The nanobody covered a patch of topoisomerase II from Gammaproteobacteria made of a short helix, a second helical turn and the loop that followed it. All the structures and binding outcomes described here came from computational prediction, not from measurement.

Target sequence: MTTLRIRLELSPAQCLAYYRGVKQAVVARAEDGRTVRFPASELRRFVTPAGVHGSFELRYDDNNKLVSLRRLA

Starting nanobody: QVQLQESGGGLVQAGGSLRLSCAASGNVSNIIAMGWYRQAPGKERELVASITRDGSTNYADSVKGRFTISRDNAKNTVYLQMNSLKPEDTAVYYCAALKDYSGGDPDDDDGATVYWGQGTQVTVSS

Computed backbone of the complex, before any changes:
């Protein structure tokens, strides 16, 4: 089980690209420097009119499958 | 085009309550999120609360437990119930909506995917 923190700063247009299926994965840089990838569908519940902004915690299992995504701040 | 009309702002004493309404009109199909932002003098506009089409909510930490966002889908209206108001809540409150233009023409890139209301003043006196 691996826990990583990322900061997301996605504009409304970037969020819609995920909603439309143009991009199906979010690629972001974790605080430890690793590049992380997770399904864009995981962002749907966090979408606001101004996009997605804030710090998030990702948890991955030993097969690098996303277990959870939650908002920290 | 979507038009957003806020109502319910005003002057209230600390500890009081207000309920803001934001009615969306025009082409309201495919609105995927609506919410409230506020801007106090000299500060940046900040998220207060938002609600997605499927009912997921997001709140600023400063308002959790005091403010509640809700949506009446039949009226295309979102509400912000503001309880236990503090002078720090004094700001202009803006309604916003994110519309998904599914299948939009790439040559028609007018960019209007986020709509904003004109704002309503909320003033909380001590």
């Amino acid at each position: 089980m691996t826990t990583l923190r990322i900061r997301l700063e996605l504009s409304p247009a970037q969020c819609l690209a995920y909603y439309r299926g143009v991009k199906q994965a979010v690629v972001a840089r974790a605080e430890d420097g690793r590049t992380v990838r997770f399904p864009a569908s995981e962002l749907r519940r966090f979408v606001t009119p101004a996009g997605v902004h804030g710090s998030f915690e990702l948890r991955y299992d030993d097969n690098n499958k996303l277990v959870s995504l939650r908002r920290l701040a | 085009q979507v038009q957003l009309q806020e109502s319910g702002g005003g002057l209230v004493q600390a500890g009081g309550s207000l309920r803001l309404s934001c009615a969306a009109s025009g082409n309201v199909s495919n609105i995927i999120a609506m919410g409230w932002y506020r801007q106090a003098p000299g500060k940046e506009r900040e998220l207060v609360a938002s609600i997605t089409r499927d009912g997921s909510t997001n709140y600023a930490d400063s308002v959790k437990g005091r403010f509640t966002i809700s949506r009446d889908n039949a009226k295309n209206t979102v509400y912000l119930q503001m309880n236990s108001l503090k002078p720090e809540d004094t700001a202009v409150y803006y309604c916003a909506a994110l519309k998904d233009y599914s299948g939009g023409d790439p040559d028609d890139d007018d960019g209007a995917t986020v709509y904003w209301g004109q704002g309503t003043q909320v003033t909380v006196s001590s």

Residues are numbered sequentially along each chain, without an antibody numbering scheme. On the target, the helix presented Pro12, Leu16, Tyr19 and Arg20, the turn presented Arg45 and Phe46, and the loop ran from Val47 to Ala50.

The binder's CDR3 lay along the helix and reached target Pro49, CDR1 met Tyr19 and the loop, and CDR2 met Arg45 and Thr48. Binder framework residue Tyr37 hydrogen-bonded to target Thr48 and the backbone of Ala50. A script chose the swaps, all in the binder, and each design was built on and compared with the best so far, the incumbent.

## Design 1

Binding with T52V and Y101N was predicted to hold about level, and the starting design remained the incumbent. In CDR2, Thr52 had only grazed target Arg44, Arg45 and Val47, whereas the similarly shaped but nonpolar valine rested against the latter two. In CDR3, asparagine lost Tyr101's faint touch on target Arg20. Either both effects were small or they cancelled.

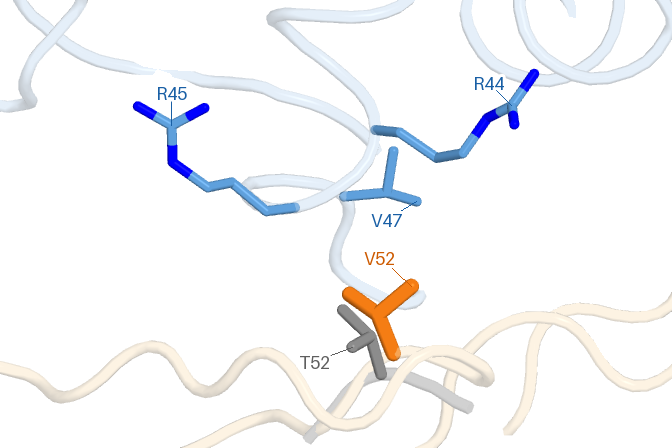
T52V beside target Arg44, Arg45 and Val47, with the old side chain gray, the new one orange and target residues blue. Throughout, dashed lines are the polar contacts of just the one model drawn; the text follows the consensus of the predictions, so the two can differ.

## Design 2

Swapping in D100I and Y101D left the nanobody a stronger predicted binder, and both were carried forward. CDR3's Asp100 had touched target Leu16 and formed a salt bridge with Arg20. Isoleucine gave up the bridge but lay against both Leu16 and Tyr19, while Asp101 brushed Leu16 and Arg20. Binder Ala112 also gained contact with target Pro12, and framework Leu47 left Thr48. This greasy helix face plausibly preferred a hydrocarbon to a carboxylate, though the swaps were not separated.

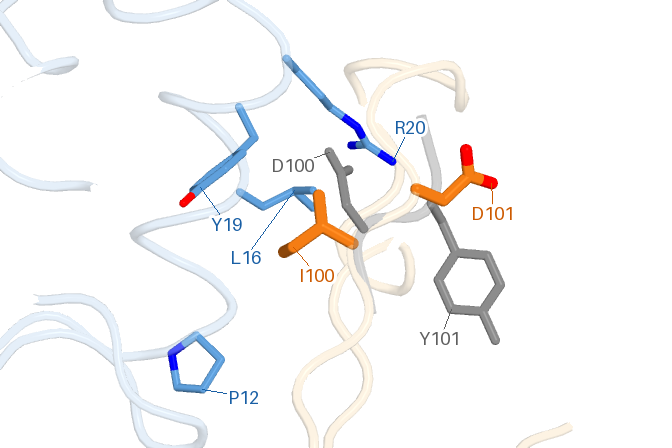
D100I and Y101D beside target Pro12, Leu16, Tyr19 and Arg20.

## Design 3

For the I32W and D105L variant, the modelled interface bound far worse. Like the isoleucine before it, CDR1's Trp32 met target Tyr19, and it also reached Arg44. Where CDR3's Asp105 had skimmed target Arg20, Leu105 made a backbone hydrogen bond to it. These added contacts did not explain the decline. Tryptophan's bulk or the lost negative charge near an arginine may have mattered.

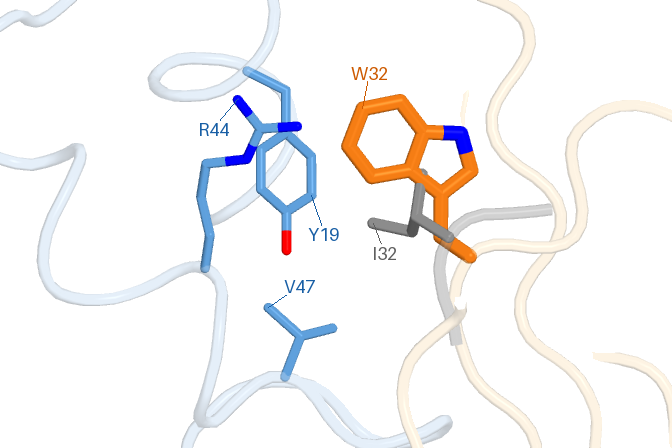
I32W beside target Tyr19, Arg44 and Val47.

## Design 4

Binding with G104L, D105W, D108E and V114W, all in CDR3, was predicted to worsen sharply. The binder could not be placed reliably, so its new contacts were unknown. The first three positions had only flanked target Arg20, but Val114 had sat against Pro12 and Pro49. A tryptophan may have been too large there, and losing Gly104 may have restricted the loop.

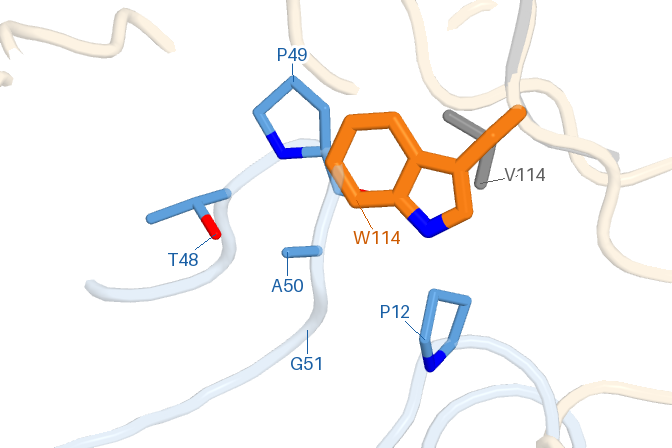
V114W laid onto the incumbent's pose, near target Pro12, Thr48 and Pro49.

## Design 5

Swapping in I32V, S56L, N58T and I100Y gave a much weaker predicted binder. Most contacts survived: binder Val32 still met target Tyr19, Leu56 met Arg45, and Tyr100 met Leu16 and Tyr19. In CDR2, Thr58 traded asparagine's hydrogen bond to the target Arg45 backbone for contact with Arg71. Contacts alone did not account for so large a drop.

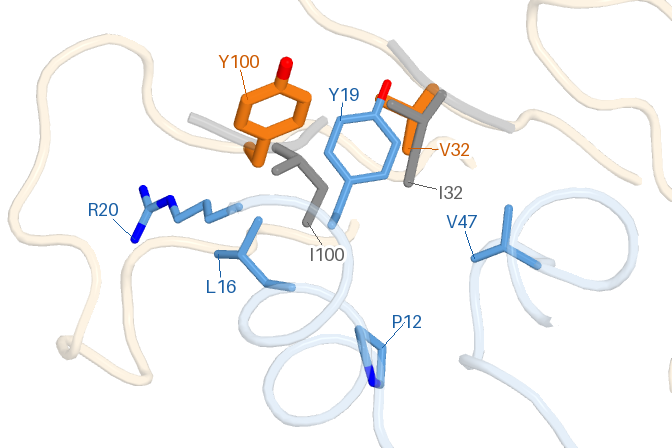
I100Y and I32V beside target Leu16, Tyr19, Arg20 and Val47.

## Design 6

For the I32V, G35F, S102A and G104S variant, the interface was computed to bind far worse, and no trustworthy complex emerged. Binder Ile32 had touched target Tyr19, while Ser102 and Gly104 had been marginal neighbours of Arg20. CDR1's Gly35 had lain just beside target Pro49, so a phenyl ring there could have blocked the loop's approach.

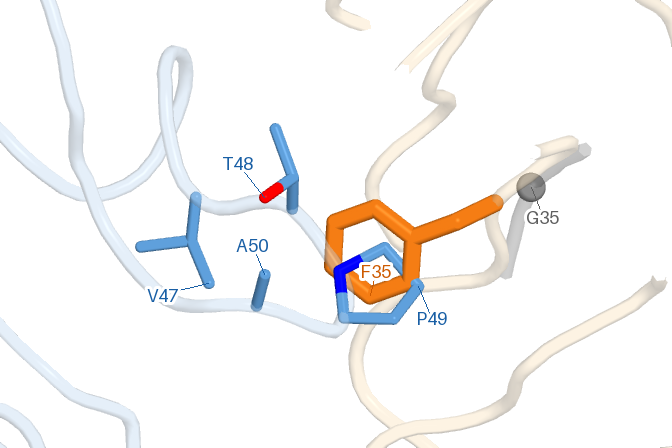
G35F laid onto the incumbent's pose, near target Val47, Thr48, Pro49 and Ala50.

## Design 7

Predicted binding with I32F, A33I, S56Q and A96R fell steeply, and the binder's position became uncertain. Every swap enlarged a contacting residue: binder Ile32 had met target Tyr19, Ala33 had met Val47 and Thr48, Ser56 had met Arg45, and Ala96 had met Pro49. Crowding was a likely cause, especially with a long, charged arginine facing the proline.

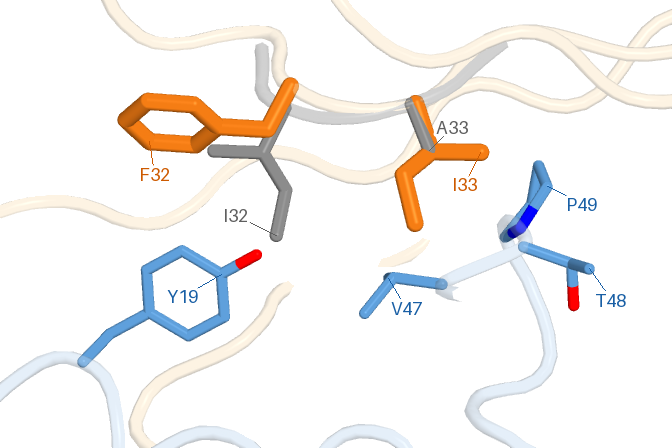
I32F and A33I laid onto the incumbent's pose, near target Tyr19, Val47, Thr48 and Pro49.

## Design 8

Swapping in G35Y, N58Y, D105E and A112Y left a far weaker binder in the prediction, with no dependable arrangement on the target. Tyrosines replaced Gly35 beside target Pro49, Ala112 against Pro12, and Asn58, which had bonded to the Arg45 backbone. Glu105 kept the charge near target Arg20. Rings at the two smallest positions may have held the surfaces apart.

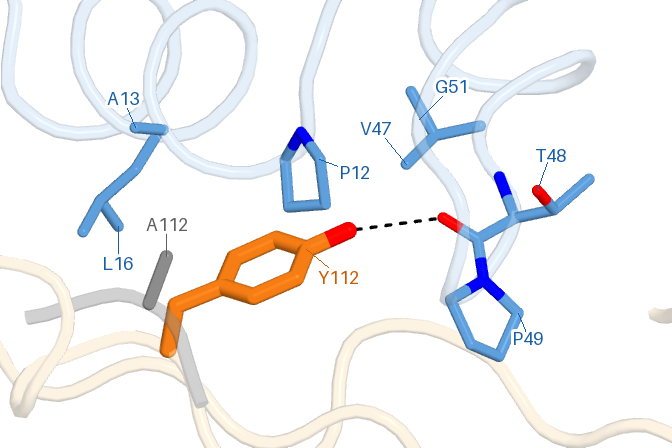
A112Y near target Pro12, Ala13, Leu16 and Pro49.

## Design 9

For the S56N, S102M, D107N and V114T variant, the modelled interface bound better, and it became the incumbent. In CDR3, Thr114 gave up valine's contact with target Pro12 but stayed against Pro49 and hydrogen-bonded to its backbone, as a hydroxyl can and a methyl cannot. The long, flexible Met102 lay across target Tyr19 and Arg20, which serine had hardly reached. Binder Asn56 kept the Arg45 contact, and Asn107 grazed target Val22. The new bond and broader coverage were plausible contributors, though neither was isolated.

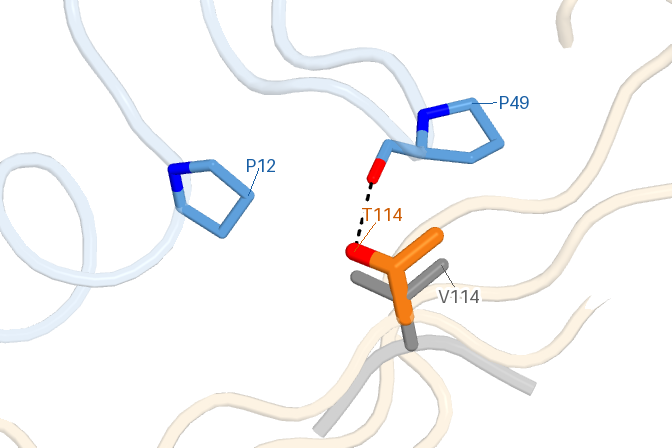
V114T beside target Pro12 and Pro49.

## Design 10

Binding with L98I, M102F, D108Q and D109E was predicted to worsen. Binder Ile98 kept leucine's contacts with target Pro12 and Pro49, but Phe102 held only Arg20, and both it and Ile100 lost Tyr19. The backbone hydrogen bonds from binder positions 101, 105 and 108 to target Arg20 vanished, and Glu109 left Ala13. A new salt bridge from binder Asp110 to Arg20 apparently did not compensate for this loosening of CDR3.

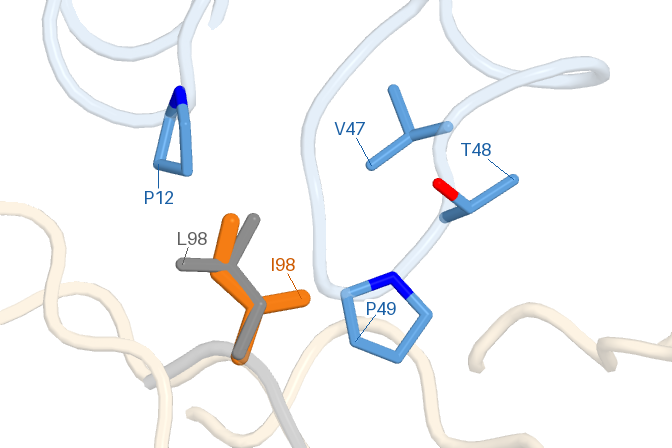
L98I beside target Pro12, Val47, Thr48 and Pro49.

## Design 11

Swapping in L98F and I100L produced a much weaker predicted binder that could not be docked with confidence. CDR3's Leu98 had spanned target Pro12 and Pro49, and Ile100 had covered Leu16 and Tyr19. Both replacements were hydrophobic, which suggested that shape mattered here as well as greasiness.

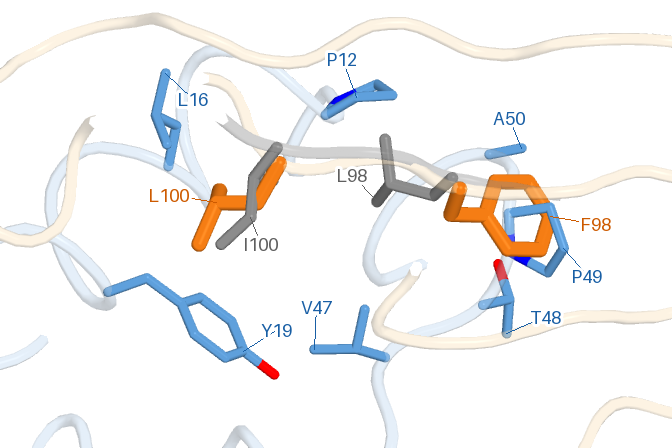
L98F and I100L laid onto the incumbent's pose, near target Pro12, Leu16, Tyr19 and Pro49.

## Design 12

For the N58D, L98F, P106K and D108T variant, the interface was predicted to bind worse. Binder Phe98 kept target Pro12 and Pro49 and added Cys15 and Val47. Asp58 exchanged asparagine's contacts with target Arg45 and Phe46 for a salt bridge to Arg71. Thr108 retained the backbone bond to target Arg20, while Lys106 pressed against that arginine, possibly at the cost of charge repulsion. Since Phe98 could be accommodated here, I100L became the likelier problem in design 11.

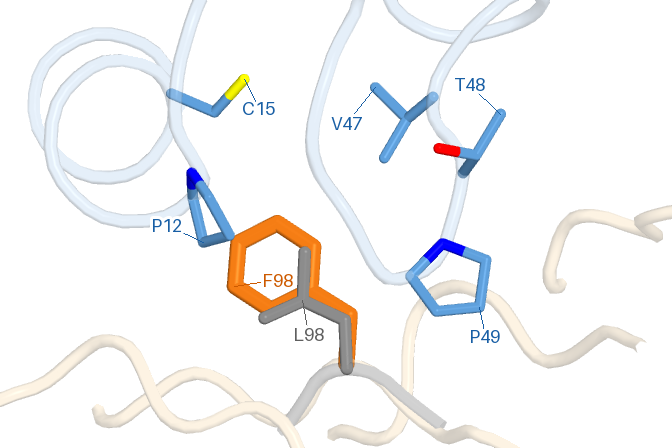
L98F beside target Pro12, Cys15, Val47 and Pro49.

## Design 13

Binding with L98V, I100L, P106W and T114Y worsened greatly in the prediction, which gave no reliable placement. Valine shortened the side chain that had spanned target Pro12 and Pro49, and tyrosine replaced the compact threonine bonded to Pro49. Leucine again altered the shape facing target Leu16 and Tyr19, and tryptophan removed a rigid proline near Arg20. Any of these could have unsettled CDR3.

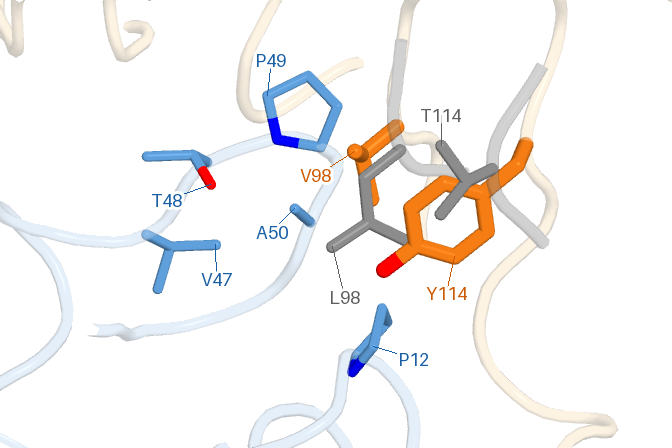
T114Y and L98V near target Pro12, Val47, Pro49 and Ala50.

## Design 14

Swapping in A33Y, S50N, I100L and D101E left the nanobody a far weaker predicted binder, its orientation unresolved. Binder Ala33 and Ser50 had both sat against target Thr48, where larger groups may not have fitted. Asp101 had made a backbone bond with target Arg20. Leucine also replaced Ile100 on the target helix once more, though its own effect remained unseparated.

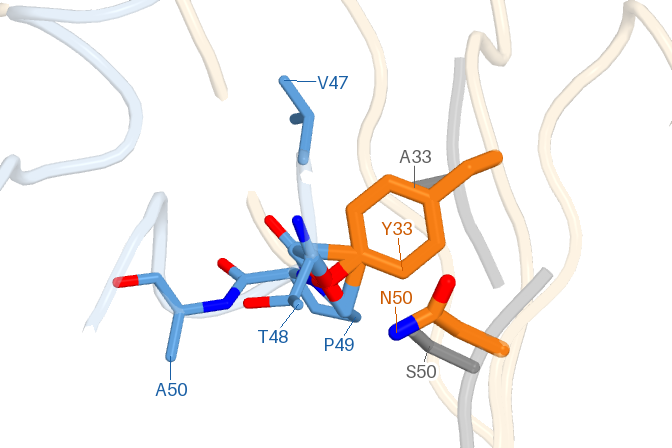
A33Y and S50N near target Val47, Thr48, Pro49 and Ala50.

## Design 15

For the P106L, N107D, G111R and T114V variant, the computed interface bound worse. Binder Val114 regained target Pro12 but lost Pro49 and its hydrogen bond, consistent with a useful role for threonine. Asp107 reached target Arg20 and Asp110 reached Leu16, while Leu106 made no lasting contact and Arg111 only brushed Leu16. Binder Asp101 and Asp105 lost their backbone bonds to Arg20, perhaps because replacing a proline and a glycine reshaped CDR3.

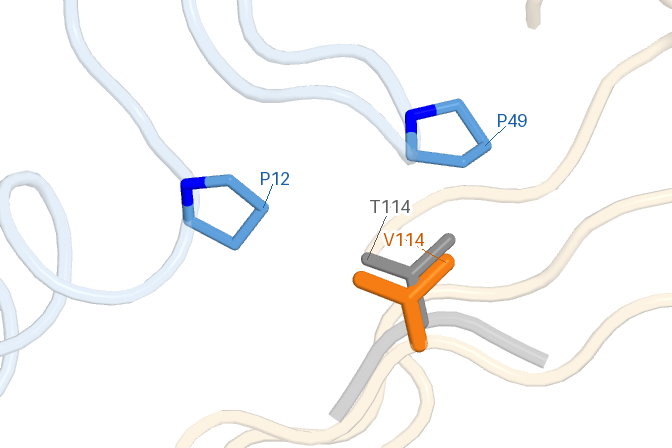
T114V beside target Pro12 and Pro49.

## Design 16

Binding with A96V, D109E, G111D and A112S was predicted to worsen severely, and the complex was too uncertain to read. Binder Ala96 had met target Pro49, Asp109 had met Ala13, Ala112 had met Pro12 and Leu16, and Gly111 had skirted Leu16 and Arg20. Extra bulk against Pro49, or polar groups against the nonpolar helix face, may have been responsible.

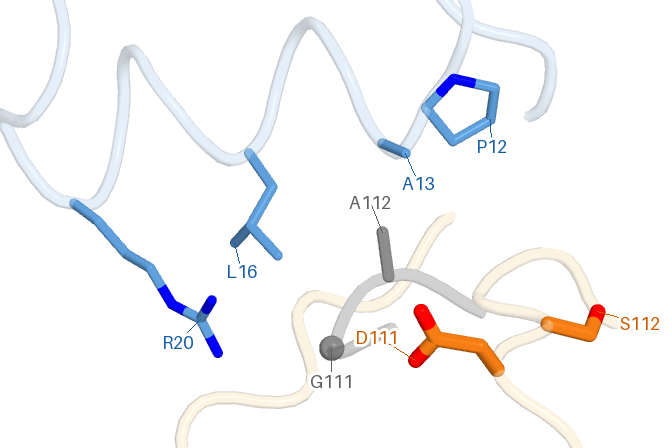
A112S and G111D laid onto the incumbent's pose, near target Pro12, Ala13, Leu16 and Arg20.

## Design 17

Swapping in I32V, T52E, N58T and D110S gave a stronger predicted binder and a new incumbent. Binder Val32 kept target Tyr19, and Thr58 moved from Arg45 and Phe46 to Arg71. Position 110 had no consistent contact before or after. Glu52, like threonine, lay against target Arg45, and its negative charge may have suited this arginine-rich edge, although no salt bridge appeared. I32V and N58T had also been in design 5, so suspicion there shifted toward S56L or I100Y, allowing for the different background.

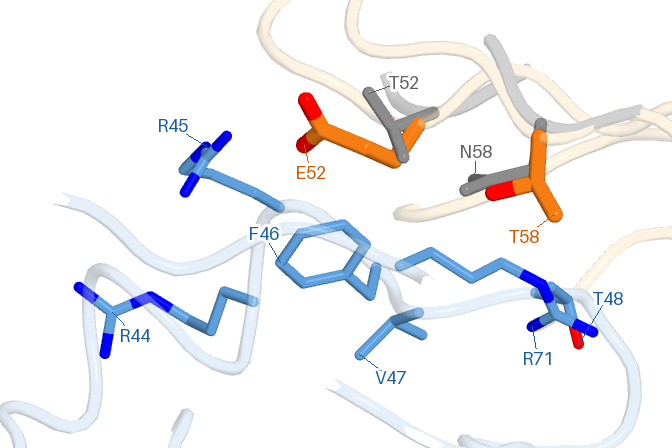
N58T and T52E beside target Arg44, Arg45, Phe46 and Arg71.

## Design 18

For the R53P, I100W, G104S and G111L variant, the modelled interface bound far worse, with no credible docking. Tryptophan put a large ring where Ile100 had fitted against target Leu16 and Tyr19. CDR2's Arg53 had only brushed Tyr19, and the two CDR3 glycines had skirted Arg20. Adding proline and removing glycines could have distorted both binder loops.

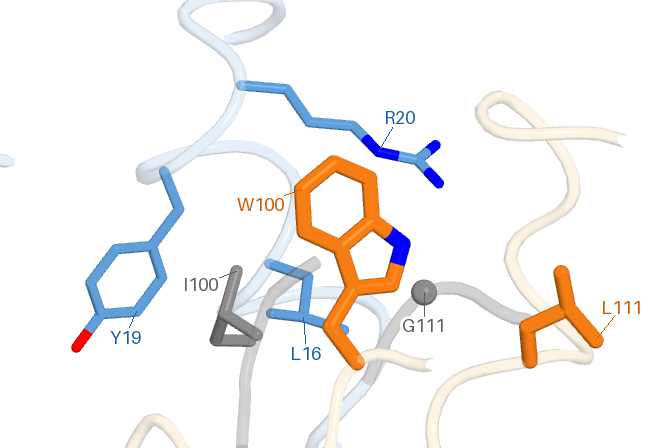
I100W and G111L near target Leu16, Tyr19 and Arg20.

## What the predictions favored

Design 17 was the best overall, with a confidently modelled interface and far better predicted binding than the start. It carried I32V, T52E, S56N, N58T, D100I, Y101D, S102M, D107N, D110S and V114T.

Final sequence: QVQLQESGGGLVQAGGSLRLSCAASGNVSNIVAMGWYRQAPGKERELVASIERDGNTTYADSVKGRFTISRDNAKNTVYLQMNSLKPEDTAVYYCAALKIDMGGDPNDDSGATTYWGQGTQVTVSS

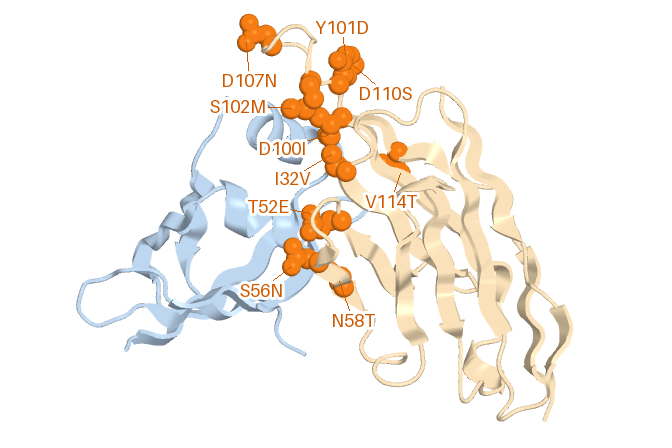
The final complex, with the target pale blue, the binder pale orange and side chains that differ from the start as orange spheres.

Because swaps came in groups, these preferences were inferences. On the target helix, the predictions favored nonpolar side chains of moderate size: binder Ile100 over Leu16 and Tyr19, Val32 and Met102 against Tyr19, and Ala112 against Pro12. They also favored a CDR3 shape that preserved backbone hydrogen bonds from Asp101, Asp105 and Asp108 to target Arg20.

Around target Thr48 and Pro49, they favored small binder residues at 33, 35, 50 and 96, with Leu98 spanning the two prolines and Thr114 bonding to the Pro49 backbone. Binder Tyr37 still bonded to this loop but was never varied. Facing target Arg45 and Arg71, they favored polar or acidic residues, namely Glu52, Asn56 and Thr58.

The changes to avoid were those that recurred in designs with poorer predicted binding: aromatic rings at binder positions 32, 33, 35, 112 or 114, leucine or an aromatic in place of Ile100, and the loss of Gly104, Pro106 or Gly111 from CDR3.